The target is glutaredoxin from Cyanophyceae.

Target sequence: MKITVVKKMKADGTLCRKSANVIDDLNRLGLVDQIDEFVVAEEHEPTSQGIALALKHNVDAAPFFIVEEGDSTRVYTTYFLFLKEIFNQEVSEDDEIAEIMAQNPDLSFI

Starting nanobody binder, numbered sequentially along the chain: EVQLVESGGGLVQAGDSLRLSCTASGRISSKASVAWFRQAPGKEREFVSVINLITDTRDYADSVRGRFSISADSAKNTVYLQMNSLKPEDTAVYYCAVSNNTRIVGRIDESDVDHWGQGTQVTVSS

Predicted complex (target, then binder):
């Protein structure tokens, strides 16, 4: 199983807030050793590896997570879903729902 | 096996700029820290700068802060040290260093270094 984290970088060479928060959380959970590769999506650099991966997988936001296992590839755009499914982390239902609602604003009436 | 090759050193005058490059023969891990150290004649080798490739955070020795900047180009497997406003006290052999210790979040010590380059001479004349 190969796990790639695509992180978004601002023009000044620092991570965007959401990407930095995910990296900090992975460090806090001790999961960095289980990530195979970190790839940068530079906001204004169309040749960056992270932009190429976003286009390949039809993803319009970062961070996102690519999980390859044998011939299958799964792409997660929701960090807490990635944690729950890949690492069996206990994720608060409130945190998972909040992340899903942030990604899908039309669901806010539920 | 990873081999590190520094380039871009030379003789310059005070106030000049130089850019050092560190290129690896094998792929530098996207989880590595890459640092520059320097050693002036008769002095101990000292930390100059580091970039952590997990967090993309950077740090600098106080003596170079604001004048030097570190950056990485993963497509070229290369790390750069841009040195501006050079002073005679910057004269040293500059070494590239890589640490694969994923638990390091900031400045690395020499004991954490897995791979050293052979060094490149920088000489700043007054």
């Amino acid at each position: 199983m190969k796990i790639t984290v695509v992180k978004k970088m601002k023009a000044d060479g620092t991570l965007c807030r959401k990407s930095a928060n995910v990296i900090d959380d992975l460090n806090r959970l001790g999961l960095v050793d289980q990530i195979d590769e970190f790839v940068v999506a530079e906001e204004h650099e169309p040749t960056s590896q992270g932009i190429a991966l976003a286009l390949k997988h039809n993803v319009d936001a970062a961070p996102f997570f690519i999980v390859e296992e044998g011939d299958s590839t799964r792409v997660y755009t929701t960090y807490f879903l990635f944690l729950k499914e890949i690492f069996n982390q206990e994720v608060s239902e409130d945190d998972e729902i909040a992340e899903i609602m942030a990604q899908n604003p039309d669901l806010s009436f539920i | 096996e990873v081999q590190l090759v520094e380039s871009g050193g030379g003789l310059v005058q005070a106030g000049d700029s130089l850019r050092l490059s560190c290129t690896a023969s094998g792929r530098i891990s996207s989880k590595a820290s890459v640092a520059w150290f320097r050693q002036a004649p008769g002095k101990e080798r000292e930390f100059v700068s580091v970039i952590n490739l997990i967090t993309d955070t950077r740090d600098y020795a106080d003596s170079v802060r604001g004048r030097f900047s570190i950056s990485a180009d993963s497509a070229k497997n290369t790390v750069y040290l841009q040195m501006n406003s050079l002073k005679p006290e910057d004269t040293a052999v500059y070494y590239c260093a890589v640490s694969n210790n994923t638990r390091i979040v900031g400045r690395i010590d020499e004991s954490d270094v897995d791979h050293w380059g052979q060094g490149t001479q920088v000489t700043v004349s007054s």

All structures and binding effects described here are computed predictions, not experimental measurements.

## Mutant 1

Would the binder bind better or worse after R27I, S30G and R58E?

Prediction: Far worse than the reference, meaning the best design so far, here the starting one. In the reference, CDR1's Arg27 forms a salt bridge with target Glu37, and Ser30 rests against target Phe38 and hydrogen-bonds to its backbone. CDR2's Arg58 bonds to the backbone of target Gly13. The edits remove all three polar side chains' original chemistry, and the mutant cannot be placed reliably on the target.

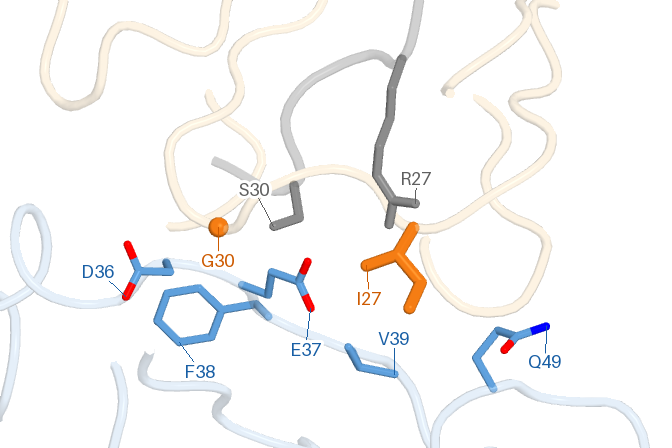
S30G and R27I near target Glu37 and Phe38, with old side chains gray, new ones orange and target residues blue. These views use one predicted model apiece and draw its polar contacts as dashes; the description keeps to bonds found in a majority of the models.

## Mutant 2

Would the R27K, S30G, R58N mutant bind less well than the reference?

Prediction: Yes, far less well. Lysine preserves the positive charge that pairs with target Glu37, but the Ser30 hydroxyl is gone and position 58 is shorter and neutral. No dependable binding arrangement emerges, so keeping that charge does not rescue this combination.

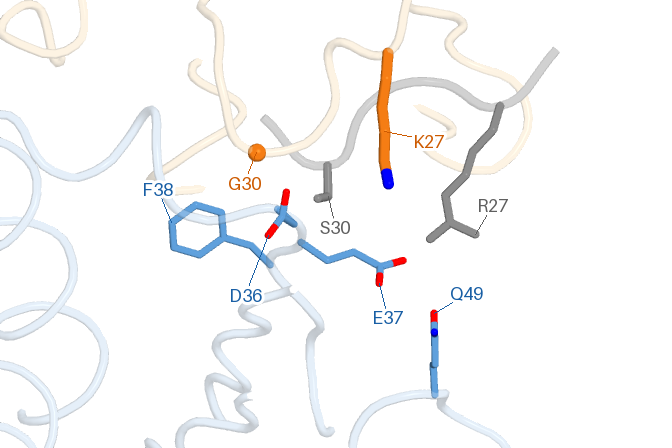
S30G and R27K beside target Asp36, Glu37 and Phe38.

## Mutant 3

Do R27Q, S30I and L53I weaken or strengthen the association with the target?

Prediction: They weaken it greatly. Glutamine lacks the charge for target Glu37, and isoleucine replaces both the small, polar Ser30 and CDR2's Leu53, whose backbone bonds to target Lys7. The mutant's placement is uncertain, and the edits' effects cannot be separated.

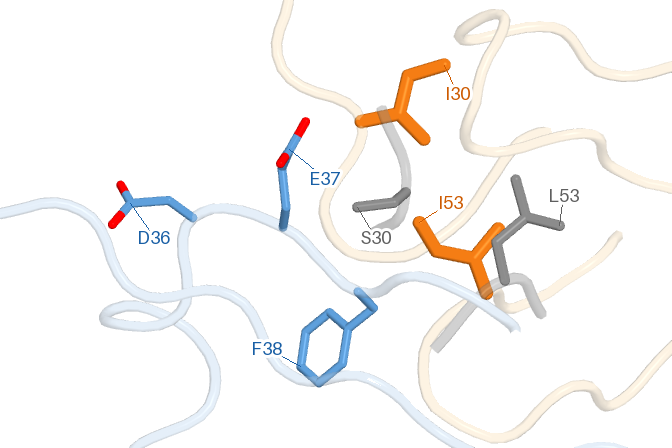
L53I and S30I, shown with target Asp36, Glu37 and Phe38.

## Mutant 4

Would the binder bind better or worse after D56L, R58K and T102S?

Prediction: Neither, it should be similar. In CDR2, Leu56 gives up aspartate's salt bridge to target Lys7 but still lies against target Met9 and Leu15, while Lys58 loses hold of target Gly13. CDR3's Ser102 keeps the hydrogen bond to target Asp33, and binder Ile54 gains contact with target Ile23. The lost polar contacts seem dispensable, or are offset by nonpolar packing. The reference stays.

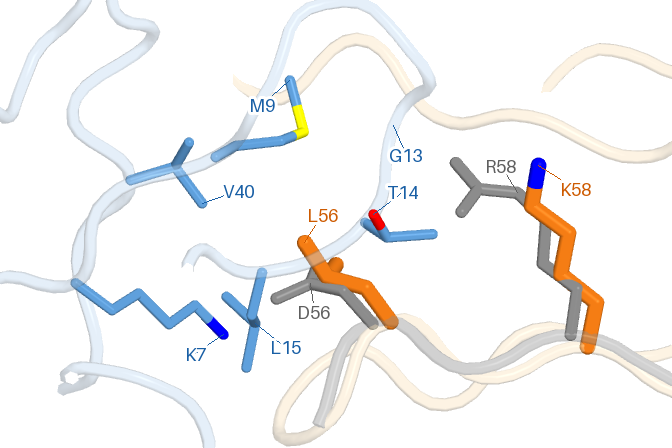
D56L and R58K near target Lys7, Met9, Gly13 and Leu15.

## Mutant 5

Would the T102N mutant bind less well than the reference?

Prediction: No, about as well. Asparagine's amide hydrogen-bonds to target Asp33, as threonine's hydroxyl does. Either donor appears to serve, and the edit is not kept.

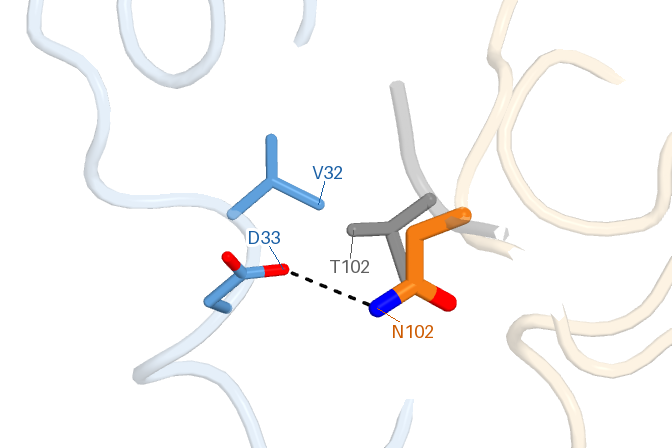
T102N beside target Val32 and Asp33.

## Mutant 6

Do T55S, D56F and T57R, all in CDR2, weaken or strengthen the association?

Prediction: They strengthen it, and this mutant becomes the reference. Phe56 trades the salt bridge with target Lys7 for packing against Lys7, Met9, Leu15 and Val40, a largely nonpolar patch suited to an aromatic ring. Arg57 forms a salt bridge with target Asp24, where threonine had no lasting contact. Ser55, like threonine, only grazes the target, and binder Ile54 gains contact with target Ile23. The ring and the new charge pair are plausible contributors, though neither is tested alone.

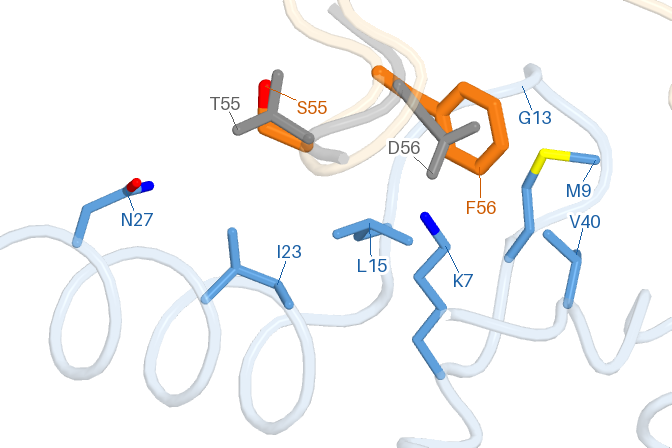
D56F and T55S among target Lys7, Met9, Leu15, Ile23 and Val40.

## Mutant 7

Would the binder bind better or worse after R27S, L53Y and R58S?

Prediction: Far worse. Serines replace the arginines that reach target Glu37 and Gly13, and a bulky tyrosine arrives where the binder's backbone bonds to target Lys7. With no trustworthy model of the complex, the main cause is unclear.

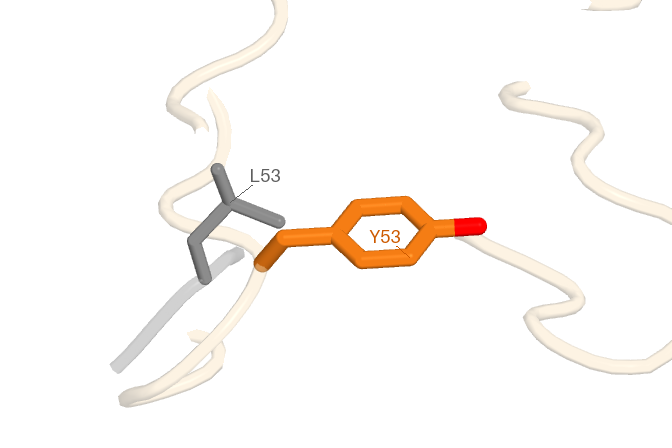
L53Y, with no target residue close enough to be drawn.

## Mutant 8

Would the D112E mutant bind less well than the reference?

Prediction: No, it would bind far better, and it becomes the reference. Neither aspartate nor glutamate at this CDR3 position makes steady contact with the target, although binder Ile104 now packs against target Asn27. The longer side chain may shift the loop, but the contacts do not explain so large a gain.

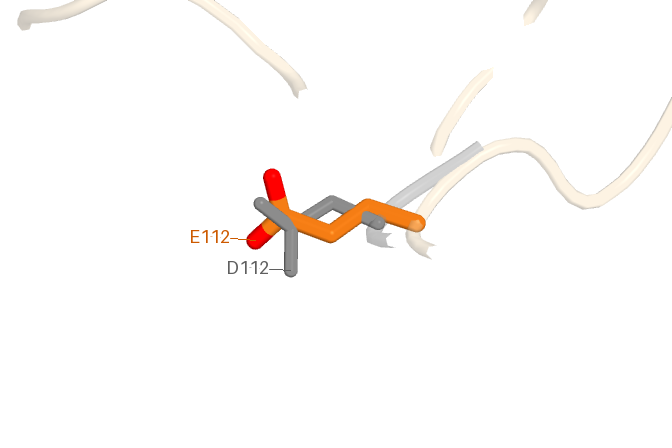
D112E, with no target residue near enough to appear.

## Mutant 9

Does S55R weaken or strengthen the association?

Prediction: It weakens it. Ser55 only brushes target Leu15 and Ile23, whereas arginine packs against target Ala20, Ile23 and Asp24 and forms a salt bridge with Asp24. The added contacts do not account for the loss. Arginine may crowd the site or compete with binder Arg57 for the same carboxylate.

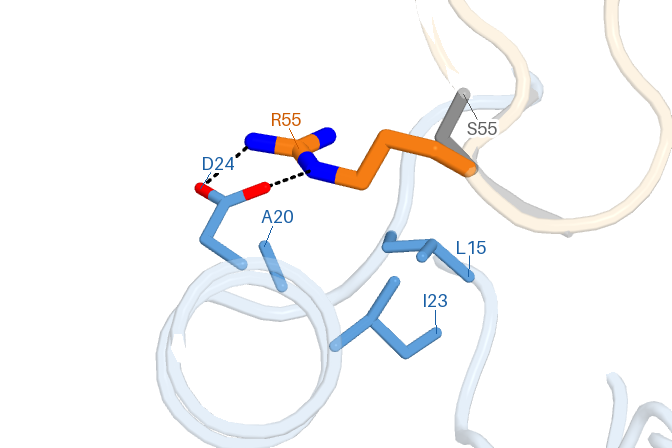
S55R near target Leu15, Ala20, Ile23 and Asp24.

## Mutant 10

Would the binder bind better or worse after S30H?

Prediction: Far worse. Histidine keeps the hydrogen bond to the backbone of target Phe38 but no longer packs against that residue. Binder Arg27 also loses its salt bridge to target Glu37, and binder Phe56 its contact with target Lys7. This single edit suggests that position 30 needs serine's close fit, with a larger group disturbing contacts even in another loop.

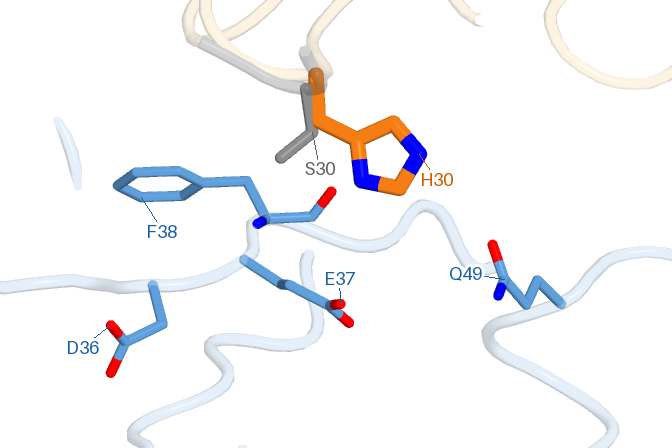
S30H beside target Asp36, Glu37 and Phe38.

## Mutant 11

Would the S30N, F56I, R58K mutant bind less well than the reference?

Prediction: Yes, far less well. Asn30 keeps serine's contacts with target Phe38 and also presses on Glu37, whose salt bridge to binder Arg27 disappears, as it does with histidine. Ile56 retains target Met9 and Leu15 but misses Lys7 and Val40, and Lys58 lets go of target Gly13. Any of these losses could contribute.

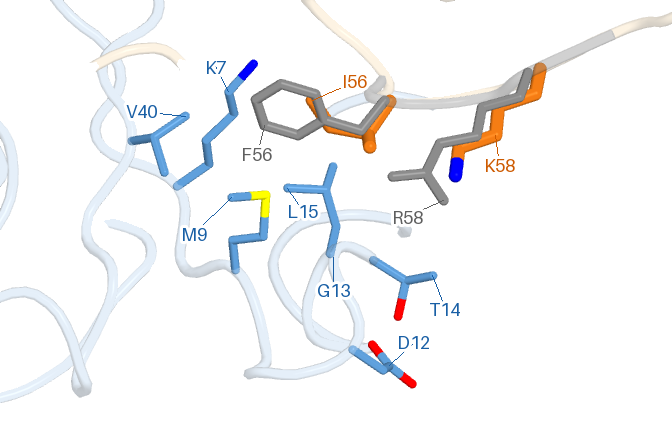
F56I and R58K near target Lys7, Met9, Gly13, Leu15 and Val40.

## Mutant 12

Do S33N, N101S and I104D weaken or strengthen the association?

Prediction: They weaken it. Binder positions 33 and 101 have no stable target contact before or after. Ile104 packs against target Ile23 and Asn27, while aspartate only skims Asn27. Replacing that nonpolar contact with a negative charge is a plausible cause, though the other edits could act indirectly.

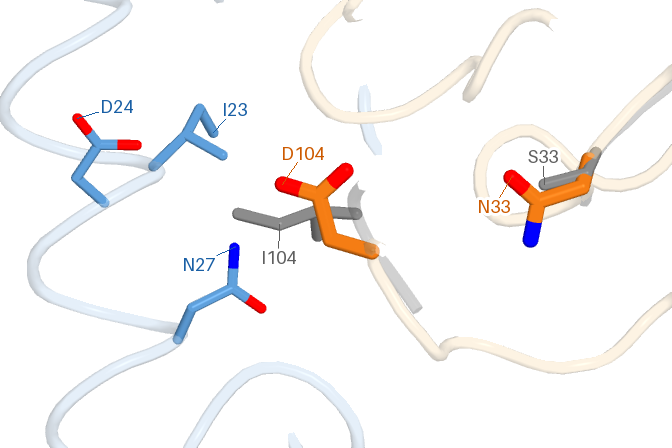
I104D and S33N, shown with target Ile23, Asp24 and Asn27.

## Mutant 13

Would the binder bind better or worse after N52S, F56D and R57K?

Prediction: Worse. Asp56 restores the salt bridge to target Lys7 and still meets Met9 and Leu15, but lacks the ring's reach to Val40. Lys57 keeps the salt bridge to target Asp24, and position 52 stays out of contact. This hints that broad packing at position 56 is worth more than a charge pair.

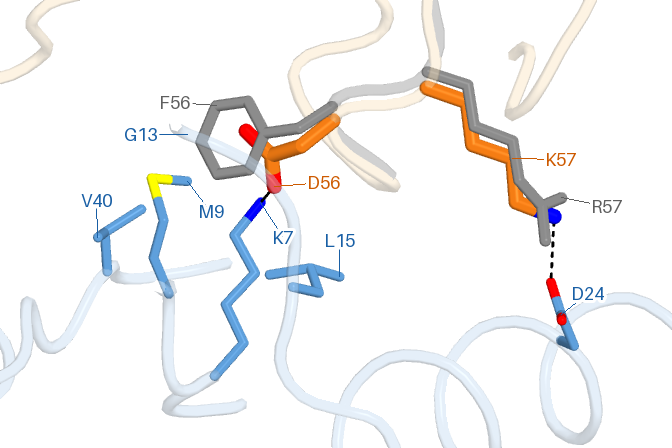
F56D and R57K near target Lys7, Met9, Leu15, Asp24 and Val40.

## Mutant 14

Would the S30N, L53D, I54V mutant bind less well than the reference?

Prediction: Yes, far less well. The backbones of Leu53 and Ile54 bond to target Lys7, and Ile54 packs against target Ile23 and Phe38. The edits put a charge at 53, trim the nonpolar side chain at 54 and enlarge position 30. No reliable complex results to show which matters most.

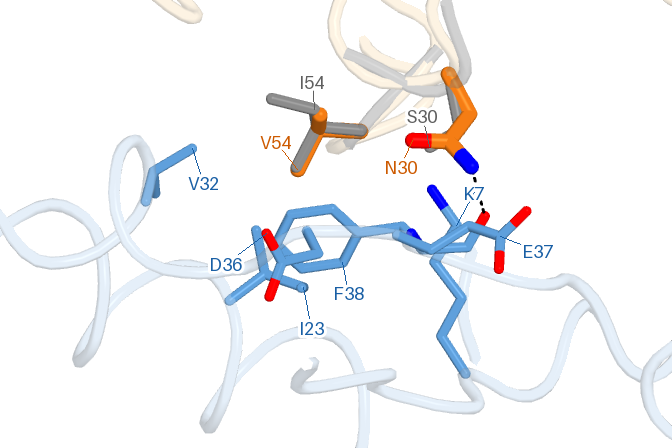
I54V and S30N with target Lys7, Ile23, Glu37 and Phe38.

## Mutant 15

Do S55T, R57K and T102S weaken or strengthen the association?

Prediction: They weaken it greatly. This time Lys57 hardly reaches target Asp24, and the salt bridge is lost. Thr55 grazes target Leu15 and Ile23 as serine does, while Ser102 hydrogen-bonds to target Asp33, which Thr102 scarcely contacts in this reference. Lysine may hold Asp24 less dependably than arginine, though the drop is large for such conservative edits.

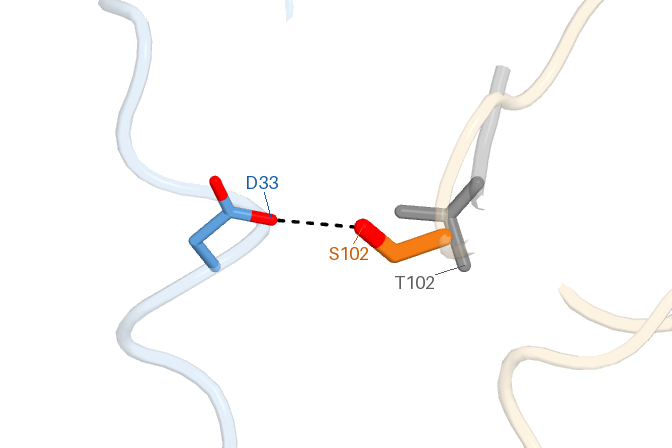
T102S beside target Asp33.

## Mutant 16

Would the binder bind better or worse after R27G, S55T and R57G?

Prediction: Far worse. The glycines erase the salt bridges to target Glu37 and Asp24, and may loosen their loops as well. Thr55 makes the same faint contacts as serine, so the lost arginines are the likelier cause.

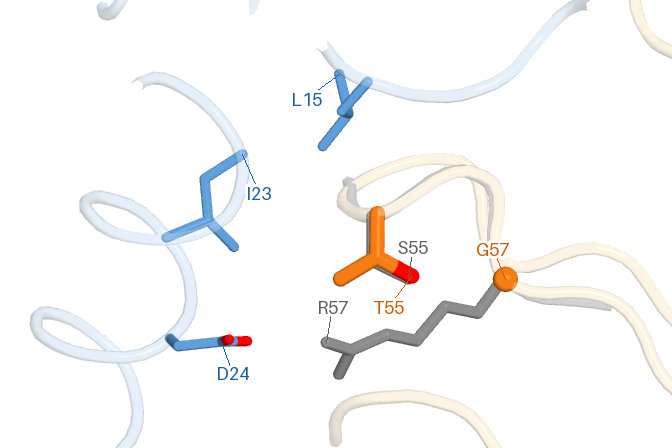
S55T and R57G near target Leu15, Ile23 and Asp24.

## Mutant 17

Would the D109Y mutant bind less well than the reference?

Prediction: No, about as well. Neither residue at this CDR3 position engages the target steadily, which may be why so large a chemical change is tolerated. The reference stays.

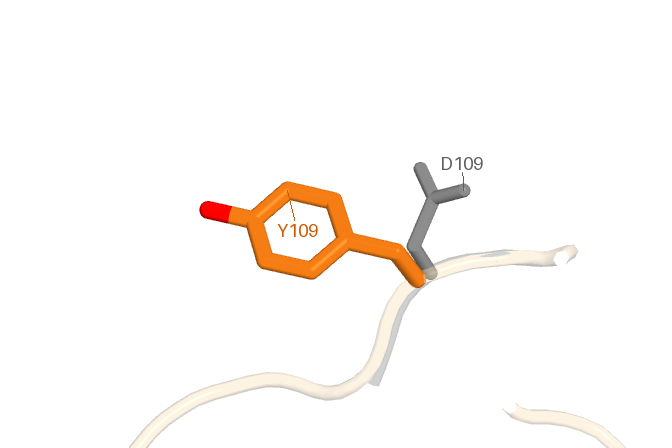
D109Y, with no target residue within drawing range.

## Mutant 18

Do S30P, R57Q and R58Q weaken or strengthen the association?

Prediction: They weaken it greatly. Proline has no hydrogen-bond donor to offer the backbone of target Phe38, and neutral glutamines replace the arginines that meet target Asp24 and Gly13. The mutant finds no convincing position on the target, so these explanations are tentative.

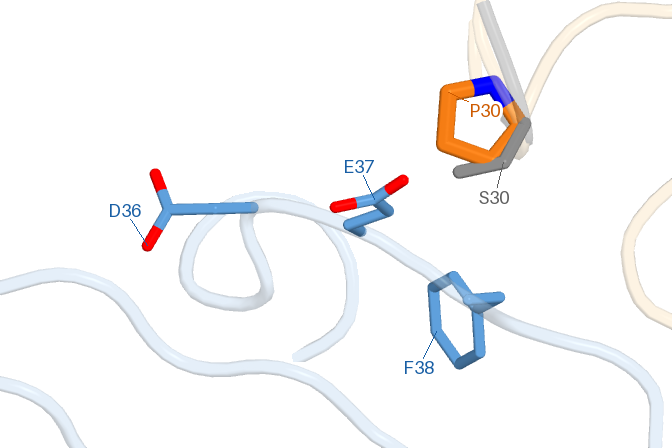
S30P near target Asp36, Glu37 and Phe38, with the mutant laid onto the earlier design's pose.

## Mutant 19

Would the binder bind better or worse after N52S, T102N and I108V?

Prediction: Better, and this mutant becomes the reference. Asn102 hydrogen-bonds to target Asp33, where threonine makes only faint contact, and binder Lys31 regains a bond to the backbone of target Val32. Positions 52 and 108 have no steady target contact either way. T102N alone makes little difference in the starting design, so the gain may depend on the altered background or on the accompanying edits.

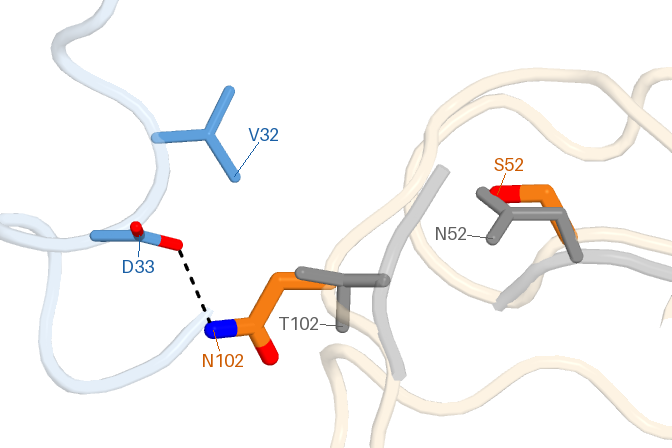
T102N and N52S, shown with target Val32 and Asp33.

## What does this target want from a binder?

Mutant 19 is the best design overall and is predicted to bind far better than the start. It carries T55S, D56F, T57R, D112E, N52S, T102N and I108V, in a confidently modelled complex.

Final sequence: EVQLVESGGGLVQAGDSLRLSCTASGRISSKASVAWFRQAPGKEREFVSVISLISFRRDYADSVRGRFSISADSAKNTVYLQMNSLKPEDTAVYYCAVSNNNRIVGRVDESEVDHWGQGTQVTVSS

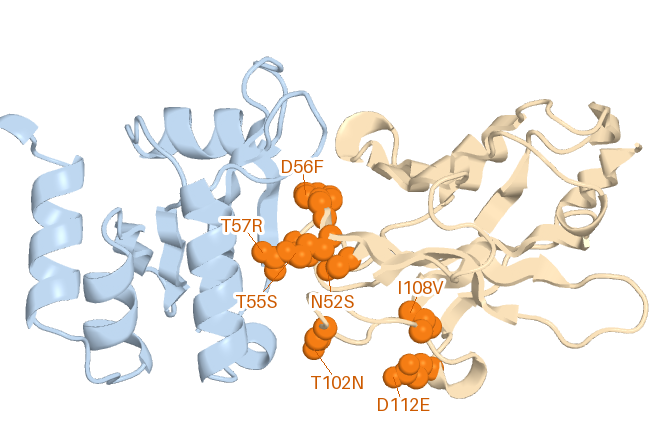
The whole final complex, with the target pale blue, the binder pale orange and side chains that differ from the start as orange spheres.

In CDR1, the predictions favor Arg27 opposite target Glu37 and a small serine at 30 against target Phe38. Every mutant that alters either fares far worse, although only S30H is tested alone. Lys31, never edited, packs on target Phe38 and bonds to the backbone of target Val32, Asp33 and Ile35.

In CDR2, they favor keeping Leu53 and Ile54, whose backbones bond to target Lys7, with Ile54 against target Ile23 and Phe38. They also favor a small residue at 55, an aromatic ring at 56 over target Lys7, Met9, Leu15 and Val40, and arginine at 57 for target Asp24.

In CDR3, they favor a hydrogen-bond donor such as asparagine at 102 for target Asp33, nonpolar Ile104 against target Ile23 and Asn27, and glutamate at 112, whose benefit seems indirect.

The predictions argue against enlarging position 30 or putting arginine at 55 and, less directly, against acidic residues at 56 or 104 and removing the arginines at 27 or 57.